# Side-chain swaps in a nanobody against an XRE family regulator

The target is an XRE family transcriptional regulator from Chloroflexota, or possibly one domain of it: MIRLRVKEVAEAHGLNMSQLSRRSDVSFSTVKRLWRNPHRSASTEILEKLAAAIGVSIHDLIEELPDP

The starting binder is a 119-residue nanobody (VHH): QLQLVETGGGLVKPGGSLRLSCVVSGFPLSTYSMAWVRQAPGKELEWVSSIIARYGFLYYEDSVKGRFTISTDNAKNTLYLQMSSLKPEDTAVYYCARQRFFTREYTYWGQGTQVTVSS

Co-folded model of the target and the binder:
Amino acid sequence: MIRLRVKEVAEAHGLNMSQLSRRSDVSFSTVKRLWRNPHRSASTEILEKLAAAIGVSIHDLIEELPDP
Amino acid sequence: QLQLVETGGGLVKPGGSLRLSCVVSGFPLSTYSMAWVRQAPGKELEWVSSIIARYGFLYYEDSVKGRFTISTDNAKNTLYLQMSSLKPEDTAVYYCARQRFFTREYTYWGQGTQVTVSS
Repeated sequence: MIRLRVKEVAEAHGLNMSQLSRRSDVSFSTVKRLWRNPHRSASTEILEKLAAAIGVSIHDLIEELPDP
Repeated sequence: QLQLVETGGGLVKPGGSLRLSCVVSGFPLSTYSMAWVRQAPGKELEWVSSIIARYGFLYYEDSVKGRFTISTDNAKNTLYLQMSSLKPEDTAVYYCARQRFFTREYTYWGQGTQVTVSS
């Protein structure tokens, strides 16, 4: 199944939740929700803003886990 | 048991429209990359379109951009392909498939549905 890796990618680029929220123009509550729960849904618009703020592709913000 | 069942194929004149459906059983389709793939007579499989419904990612092969629309109804666990401005070159068996993210690998397939575009 496909899930978020927003925290991992942001941290690898030296950003915390507050910095990501300010740079992306995504609310802190939204950034916090996606940061803490990798199984959350997110709109394409939100993911595009986050990816642009970090400097990555939106596909870098998600990953596929192997089936058990 | 995982199962993908395509319906909605048929015979249509050039410029016409069809909507293909794929009912998925055994997994929630919104959490995977789902694809439409086609095979014309005597040709290799050709990727047409993909969707990751949870995040709203939509992808199209260049020749179908602007004419085909991929979508899902997550409550019915159903994948759709709305085809318009159909051309004879679109004639093929269309398959619904679960796609490994960012690859041309497909882990589960439907039986396919025939689309024929003819004068």

The site combines the target's first strand (M1 to L4), a loop (P38 to S43), helical residues including T44, L47, I58 and H59, and the stretch that follows through D67. Target I2, L4, L47, I58 and I62 offer hydrophobic surface among polar and charged neighbours. Numbering runs sequentially along each chain, without an antibody scheme.

All structures and binding effects here are computed predictions, not laboratory measurements. Each design is built on, and compared with, the best so far, called the working design.

## Design 1: S33M

Is there any binding penalty from S33M in CDR1?

Result: Yes, a penalty is predicted, and the swap is dropped. Binder S33 only grazes target I2, and the methionine variant cannot be placed reliably on the target. So faint a contact does little to explain the loss.

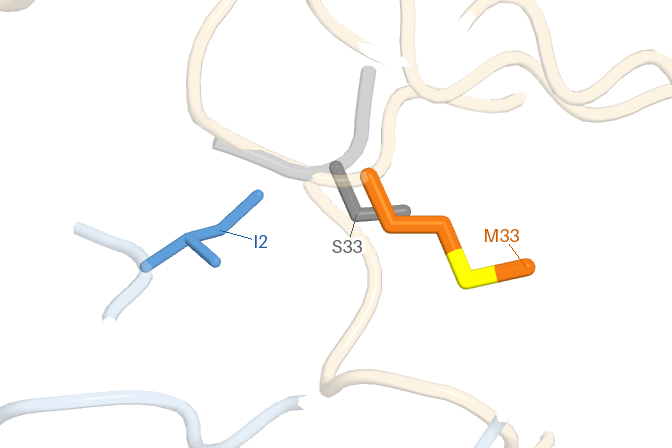
S33M beside target I2, with the old side chain gray, the new one orange and the target blue. Each close-up shows one of several predicted models, with close polar atoms joined by dashes; the description keeps to bonds found in a majority of the models.

## Design 2: R54I

What is R54I in CDR2 likely to do to binding?

Result: It is predicted to diminish it, so the starting design stays. Binder R54 hydrogen-bonds to the backbone of target I2 and H39 and rests against S41. Isoleucine's side chain cannot make those bonds, which may be why no dependable pose emerges in this setting.

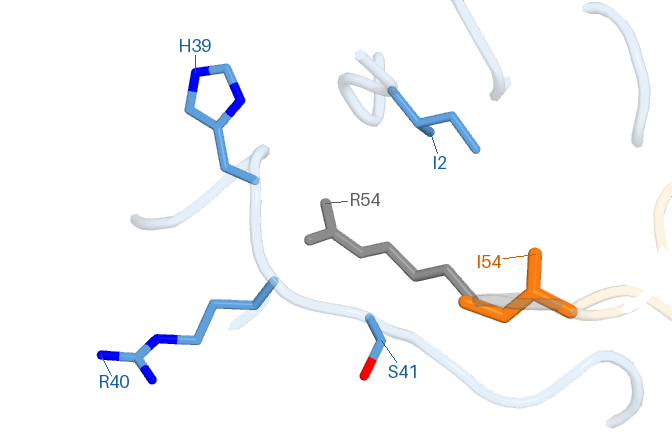
R54I with target I2, H39, R40 and S41.

## Design 3: Y55R

Does Y55R in CDR2 tend to improve or spoil binding?

Result: It spoils predicted binding badly and is discarded. Binder Y55 nestles against target I2, L4, L47 and I62, while its backbone hydrogen-bonds to target T44. The arginine variant has no trustworthy pose, probably because a charged, flexible chain is a poor substitute for a ring on this hydrophobic patch.

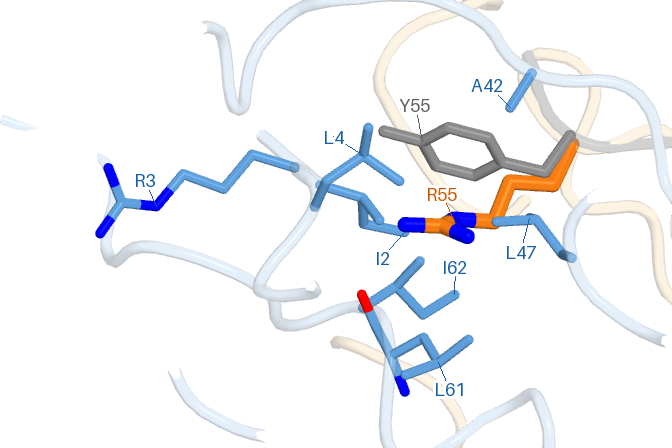
Y55R laid onto the earlier pose, among target I2, L4, L47 and I62.

## Design 4: I52L, R54K, Y59H

Which tag fits the CDR2 swaps I52L, R54K and Y59H together: better, worse or tie?

Result: Worse, by a large computed margin, and none is kept. Binder I52 touches target I2, binder R54 bonds to the target backbone, and binder Y59 leans on and hydrogen-bonds to target H59. The swaps look conservative, but each alters shape or reach. The resulting interface is uncertain, and no single swap can be blamed.

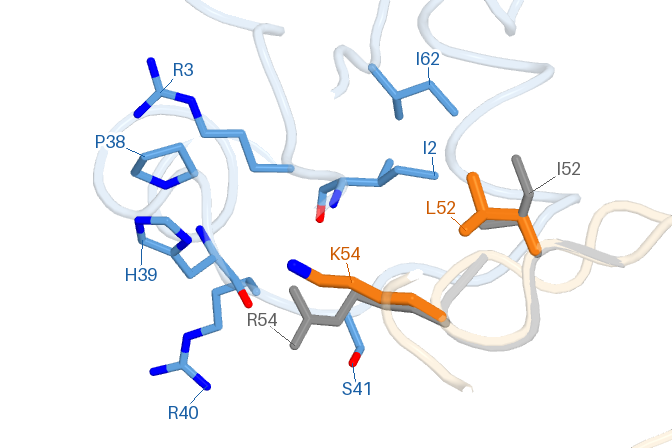
R54K and I52L laid onto the earlier pose, near target I2, H39 and S41.

## Design 5: R98W

Does binding survive R98W in CDR3 intact?

Result: No, it is predicted to weaken sharply, so R98 stays. This binder arginine forms a salt bridge with target D67. Bulky, neutral tryptophan cannot pair with that acid, a plausible reason why the variant finds no convincing fit.

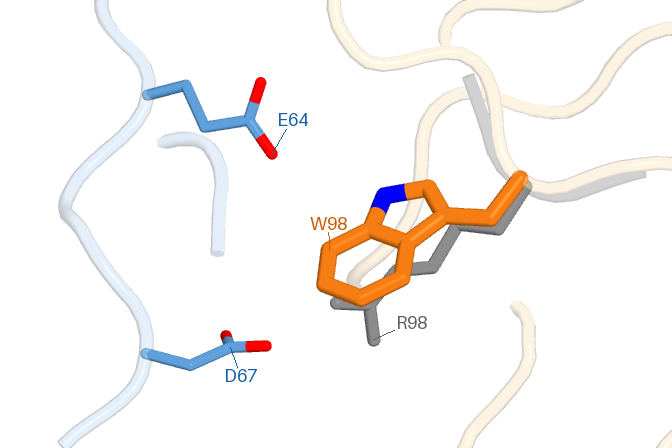
R98W laid onto the earlier pose, with target E64 and D67.

## Design 6: Y59L

Does Y59L in CDR2 carry any binding penalty?

Result: Yes, modelled binding falls, and the swap is set aside. Binder Y59 meets target H59 through both packing and a hydrogen bond. Leucine's placement is unclear, but it has neither the ring nor the hydroxyl that seem to suit this histidine.

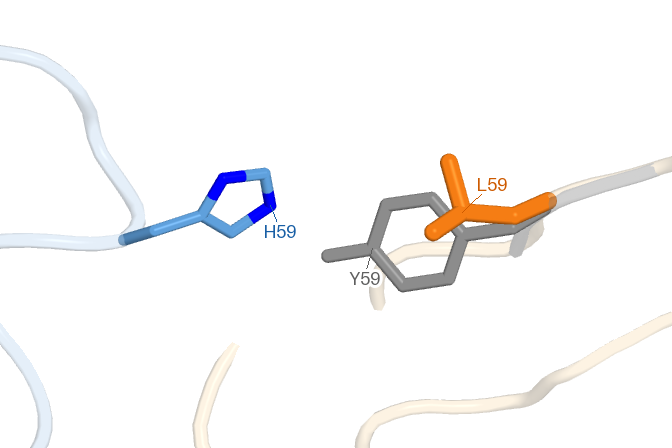
Y59L laid onto the earlier pose, beside target H59.

## Design 7: F57L

What effect is F57L in CDR2 likely to have?

Result: It is expected to enhance binding, and it joins the working design. Binder F57 touches target T44, L47, I58, H59 and I62, whereas leucine touches only I58. The contacts alone do not explain the gain. Perhaps the rigid ring is a tight fit against these helical residues, and a smaller hydrophobic group sits more easily.

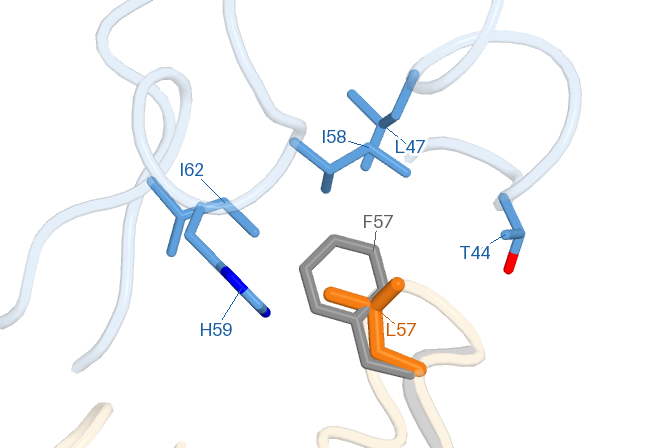
F57L with target T44, L47, I58, H59 and I62.

## Design 8: R54I

With binder L57 in place, does R54I tend to help or harm binding?

Result: It harms predicted binding greatly and is not adopted. The swap again removes the side chain that bonds to the backbone of target I2 and H39, and the pose is again doubtful. Leucine at binder position 57 apparently does not compensate.

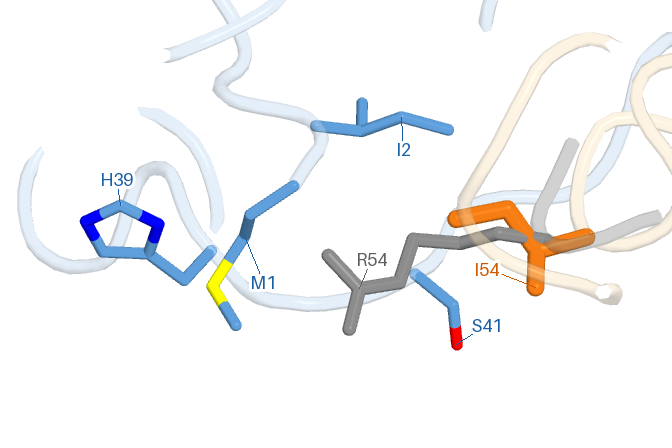
R54I with target M1, I2, H39 and S41.

## Design 9: Y32R, R100E, F102Y

Is Y32R in CDR1, with R100E and F102Y in CDR3, better, worse or a tie?

Result: Far worse in the prediction, so all three are dropped. Binder Y32 lies against target M1 and hydrogen-bonds to D67. Binder R100 skims target E64, and binder F102 rests on target H59. No reliable new contacts emerge. Losing the ring at 32 or bringing an acid near target E64 could each hurt, but the effects cannot be separated.

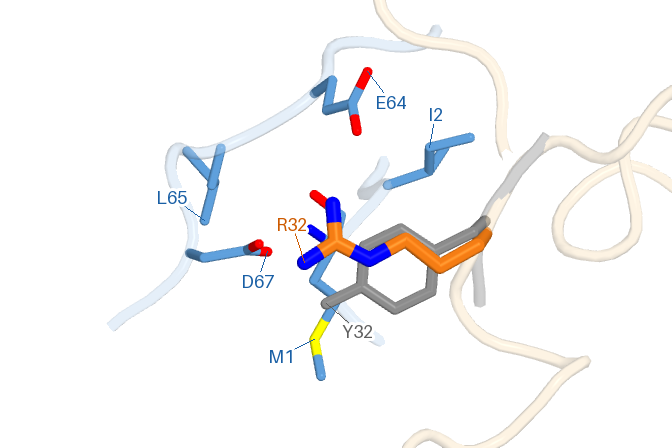
Y32R laid onto the earlier pose, near target M1, E64 and D67.

## Design 10: S33M, R54I, Y108R

Does binding survive S33M, R54I and Y108R, one swap in each CDR?

Result: Yes, and it is predicted to improve, so all three enter the working design. Binder M33 brushes target I2, as serine does. Binder I54 still touches target S41 but lacks arginine's bonds to the target backbone. Position 108 has no lasting contact with the target before or after.

These contacts do not account for the gain. S33M and R54I each lose when made alone, and Y108R is untested by itself, so the credit belongs to the combination.

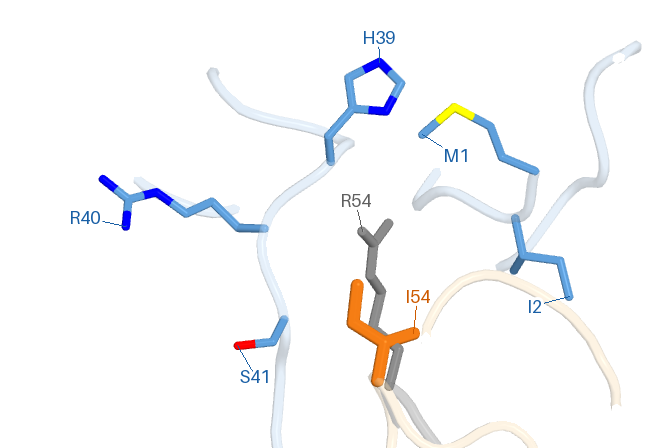
R54I with target M1, I2, H39, R40 and S41.

## Design 11: M33A, Y55F, Y106F

Is there any binding penalty from combining M33A in CDR1, Y55F in CDR2 and Y106F in CDR3?

Result: Yes, a large predicted one, and the working design stands. Binder M33 hardly reaches target I2, and binder Y106 has no steady partner on the target. Binder Y55, however, now hydrogen-bonds to the backbone of target L4 as well as covering the hydrophobic patch. Its lost hydroxyl is a suspect, though three swaps and an unresolved pose leave the cause open.

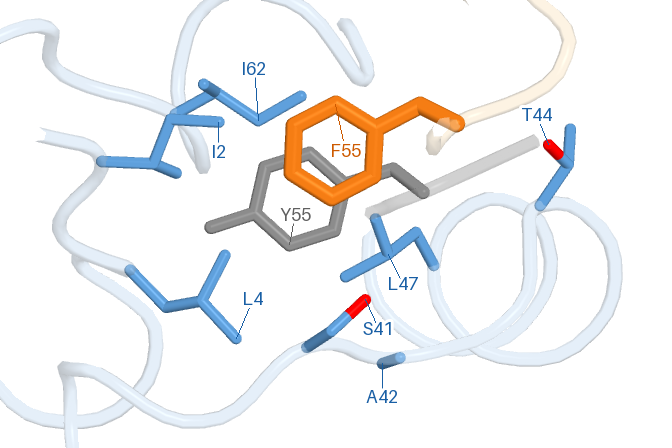
Y55F with target I2, L4, T44, L47 and I62.

## Design 12: Y55F

What is Y55F alone likely to do to binding?

Result: It diminishes computed binding, so tyrosine stays. Phenylalanine still lies against target I2, L4, L47 and I62, and also reaches S41 and A42. However, the hydrogen bond to target L4 disappears, as does the backbone-to-backbone bond with T44, although the binder backbone keeps another bond to T44. The hydroxyl probably anchors the ring in a way that extra packing cannot replace.

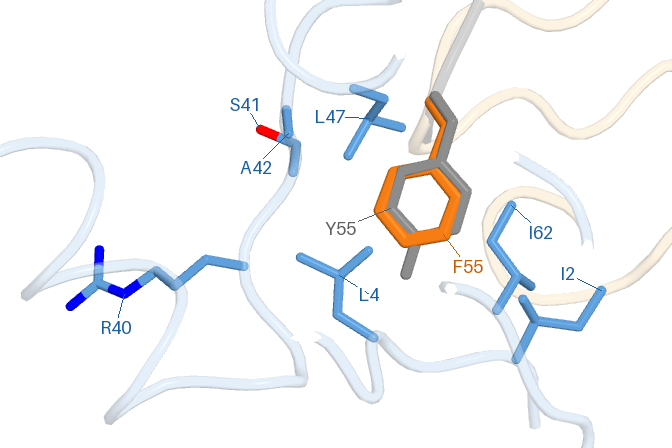
Y55F with target I2, L4, S41, A42, L47 and I62.

## Design 13: T31W, I54T, F101D

Do T31W in CDR1, I54T in CDR2 and F101D in CDR3 together tend to improve or spoil binding?

Result: They spoil modelled binding severely, and none is carried forward. Binder T31 pairs backbone to backbone with target I2, and binder I54 touches target S41. Binder F101 covers target I2, I62 and E64, with its backbone bonded to E64. The variant has no credible pose. Aspartate seems ill suited to that hydrophobic and acidic spot, but the other swaps may share the blame.

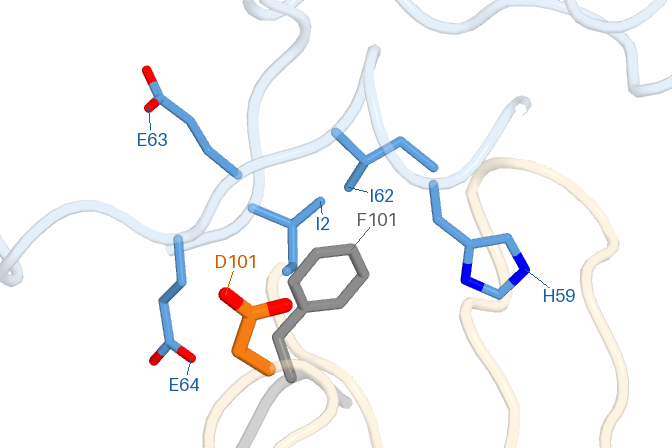
F101D with target I2, H59, I62, E63 and E64.

## Design 14: Y59T

How should Y59T in CDR2 be tagged: better, worse or tie?

Result: Much worse by prediction, so Y59 remains. This binder tyrosine hydrogen-bonds to target H59, and the threonine variant cannot be positioned with confidence. Threonine also has a hydroxyl, but probably holds it too close to the backbone. Together with Y59L, this suggests that tyrosine's reach and ring matter.

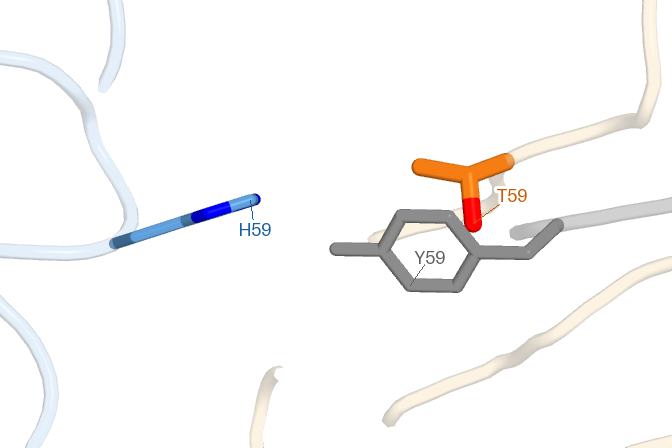
Y59T beside target H59.

## Design 15: G56A

Does binding come through G56A in CDR2 intact?

Result: No, it is expected to weaken, and glycine is kept. The binder backbone here hydrogen-bonds to target T44 with either residue, so the contacts offer no explanation. Glycine allows backbone angles that are costly for alanine, and this loop may rely on them.

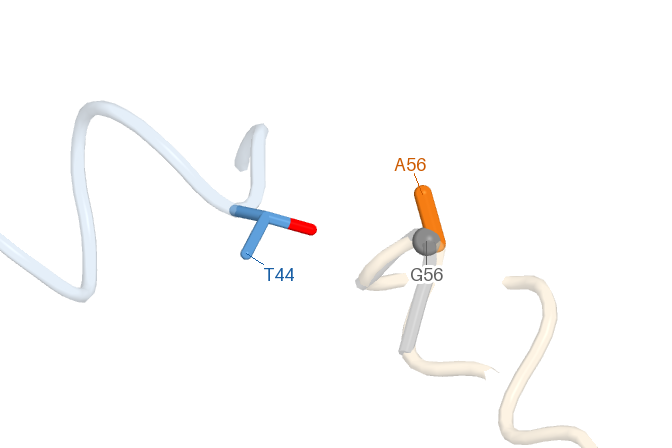
G56A beside target T44.

## Design 16: I54Q

Does I54Q in CDR2 bring any binding penalty?

Result: Yes, a heavy one is predicted, and I54 stays. This binder isoleucine sits against target S41, while glutamine yields no well-defined complex. Restoring a side chain that can hydrogen-bond is apparently not enough, and a compact hydrophobic one may suit this version of the loop better.

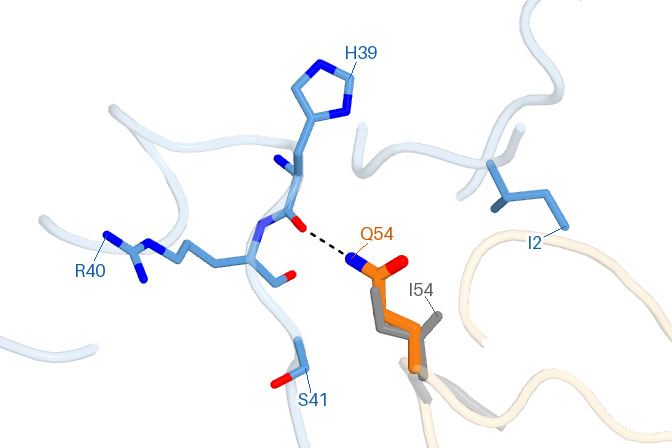
I54Q with target I2, H39, R40 and S41.

## Design 17: I54Y

What is I54Y likely to do at the same position?

Result: It is predicted to diminish binding greatly and is rejected. Where isoleucine touches only target S41, tyrosine contacts I2, R40 and S41 and hydrogen-bonds with H39 and S41.

The neighbours change too. Binder T31 trades its backbone bond with target I2 for simple packing, binder I52 loses touch with I2, and binder F102 gains contact with target I62. The large ring seems to win local contacts at the expense of the hold on the target's first strand.

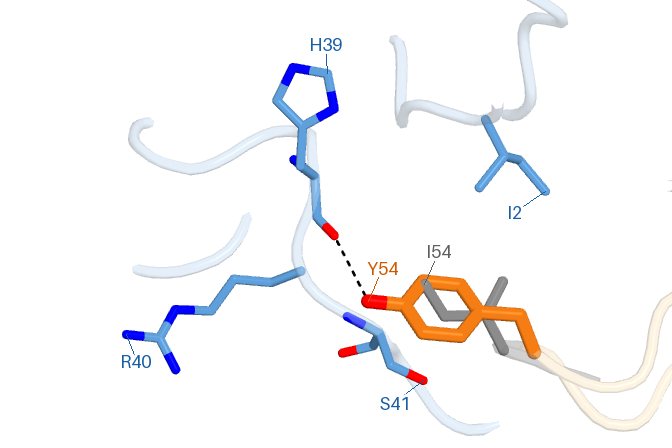
I54Y with target I2, H39, R40 and S41.

## Design 18: Y32D

Does Y32D in CDR1 tend to strengthen or weaken binding?

Result: It weakens computed binding markedly, so Y32 is retained. This binder tyrosine rests on target M1 and hydrogen-bonds to D67, and with aspartate the pose becomes unreliable. Like Y32R, the swap removes the ring and hydroxyl. It may also add repulsion from target D67.

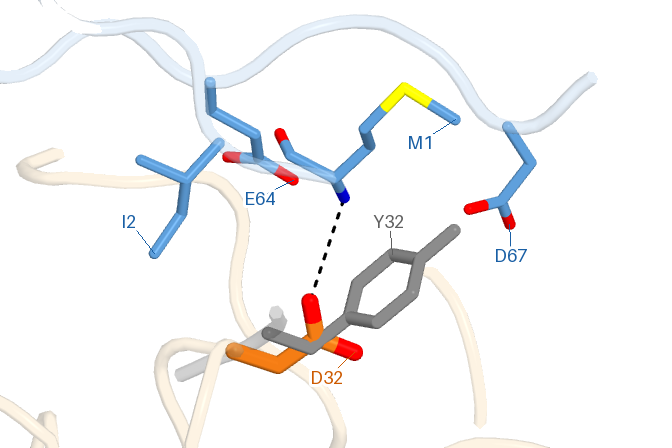
Y32D with target M1, I2, E64 and D67.

## Design 19: F102R

Is F102R in CDR3 better, worse or a tie?

Result: Far better in predicted binding, and it joins the working design. Binder F102 only leans on target H59. Arginine keeps that contact and adds a salt bridge with target D60. Its long chain probably stands in for the ring while carrying a positive charge to the neighbouring acid.

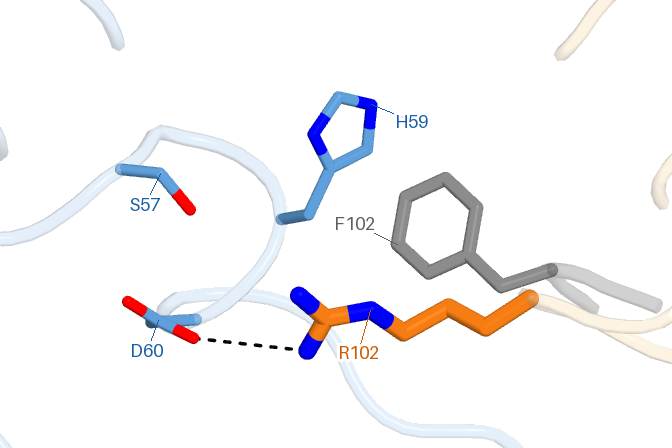
F102R with target S57, H59 and D60.

## What does this target want from a binder?

The best overall is design 19, which carries S33M, R54I, F57L, F102R and Y108R. It has a confidently modelled interface and is predicted to bind far better than the start.

Its sequence is: QLQLVETGGGLVKPGGSLRLSCVVSGFPLSTYMMAWVRQAPGKELEWVSSIIAIYGLLYYEDSVKGRFTISTDNAKNTLYLQMSSLKPEDTAVYYCARQRFRTREYTRWGQGTQVTVSS

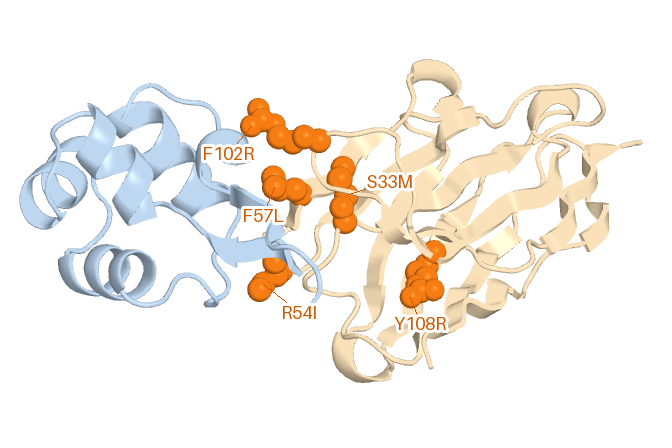
The whole final complex, with the target pale blue, the binder pale orange and the side chains that differ from the start as orange spheres.

The predictions favor aromatic cover for the hydrophobic patch around target I2 and I62, supplied by binder Y55 and F101. At 55 they prefer tyrosine, whose hydroxyl can reach the backbone of target L4, followed by glycine at 56 and leucine over phenylalanine at 57. Binder T31 and I52 add to the hold on target I2, although they, like F101, are swapped only in combinations.

Around that patch, the predictions favor binder arginines at 98 and 102, facing target D67 and D60. They also favor binder tyrosines at 32, against target M1 and D67, and at 59, against target H59. Binder position 54 depends on context: arginine beats isoleucine in the single swaps, but alongside M33 and R108 isoleucine serves well and beats glutamine and tyrosine.

The swaps to avoid, by these predictions, put charge on the hydrophobic patch, bring acids near the target's acids, shorten the interface tyrosines, or add bulk that loosens the hold on the target's first strand.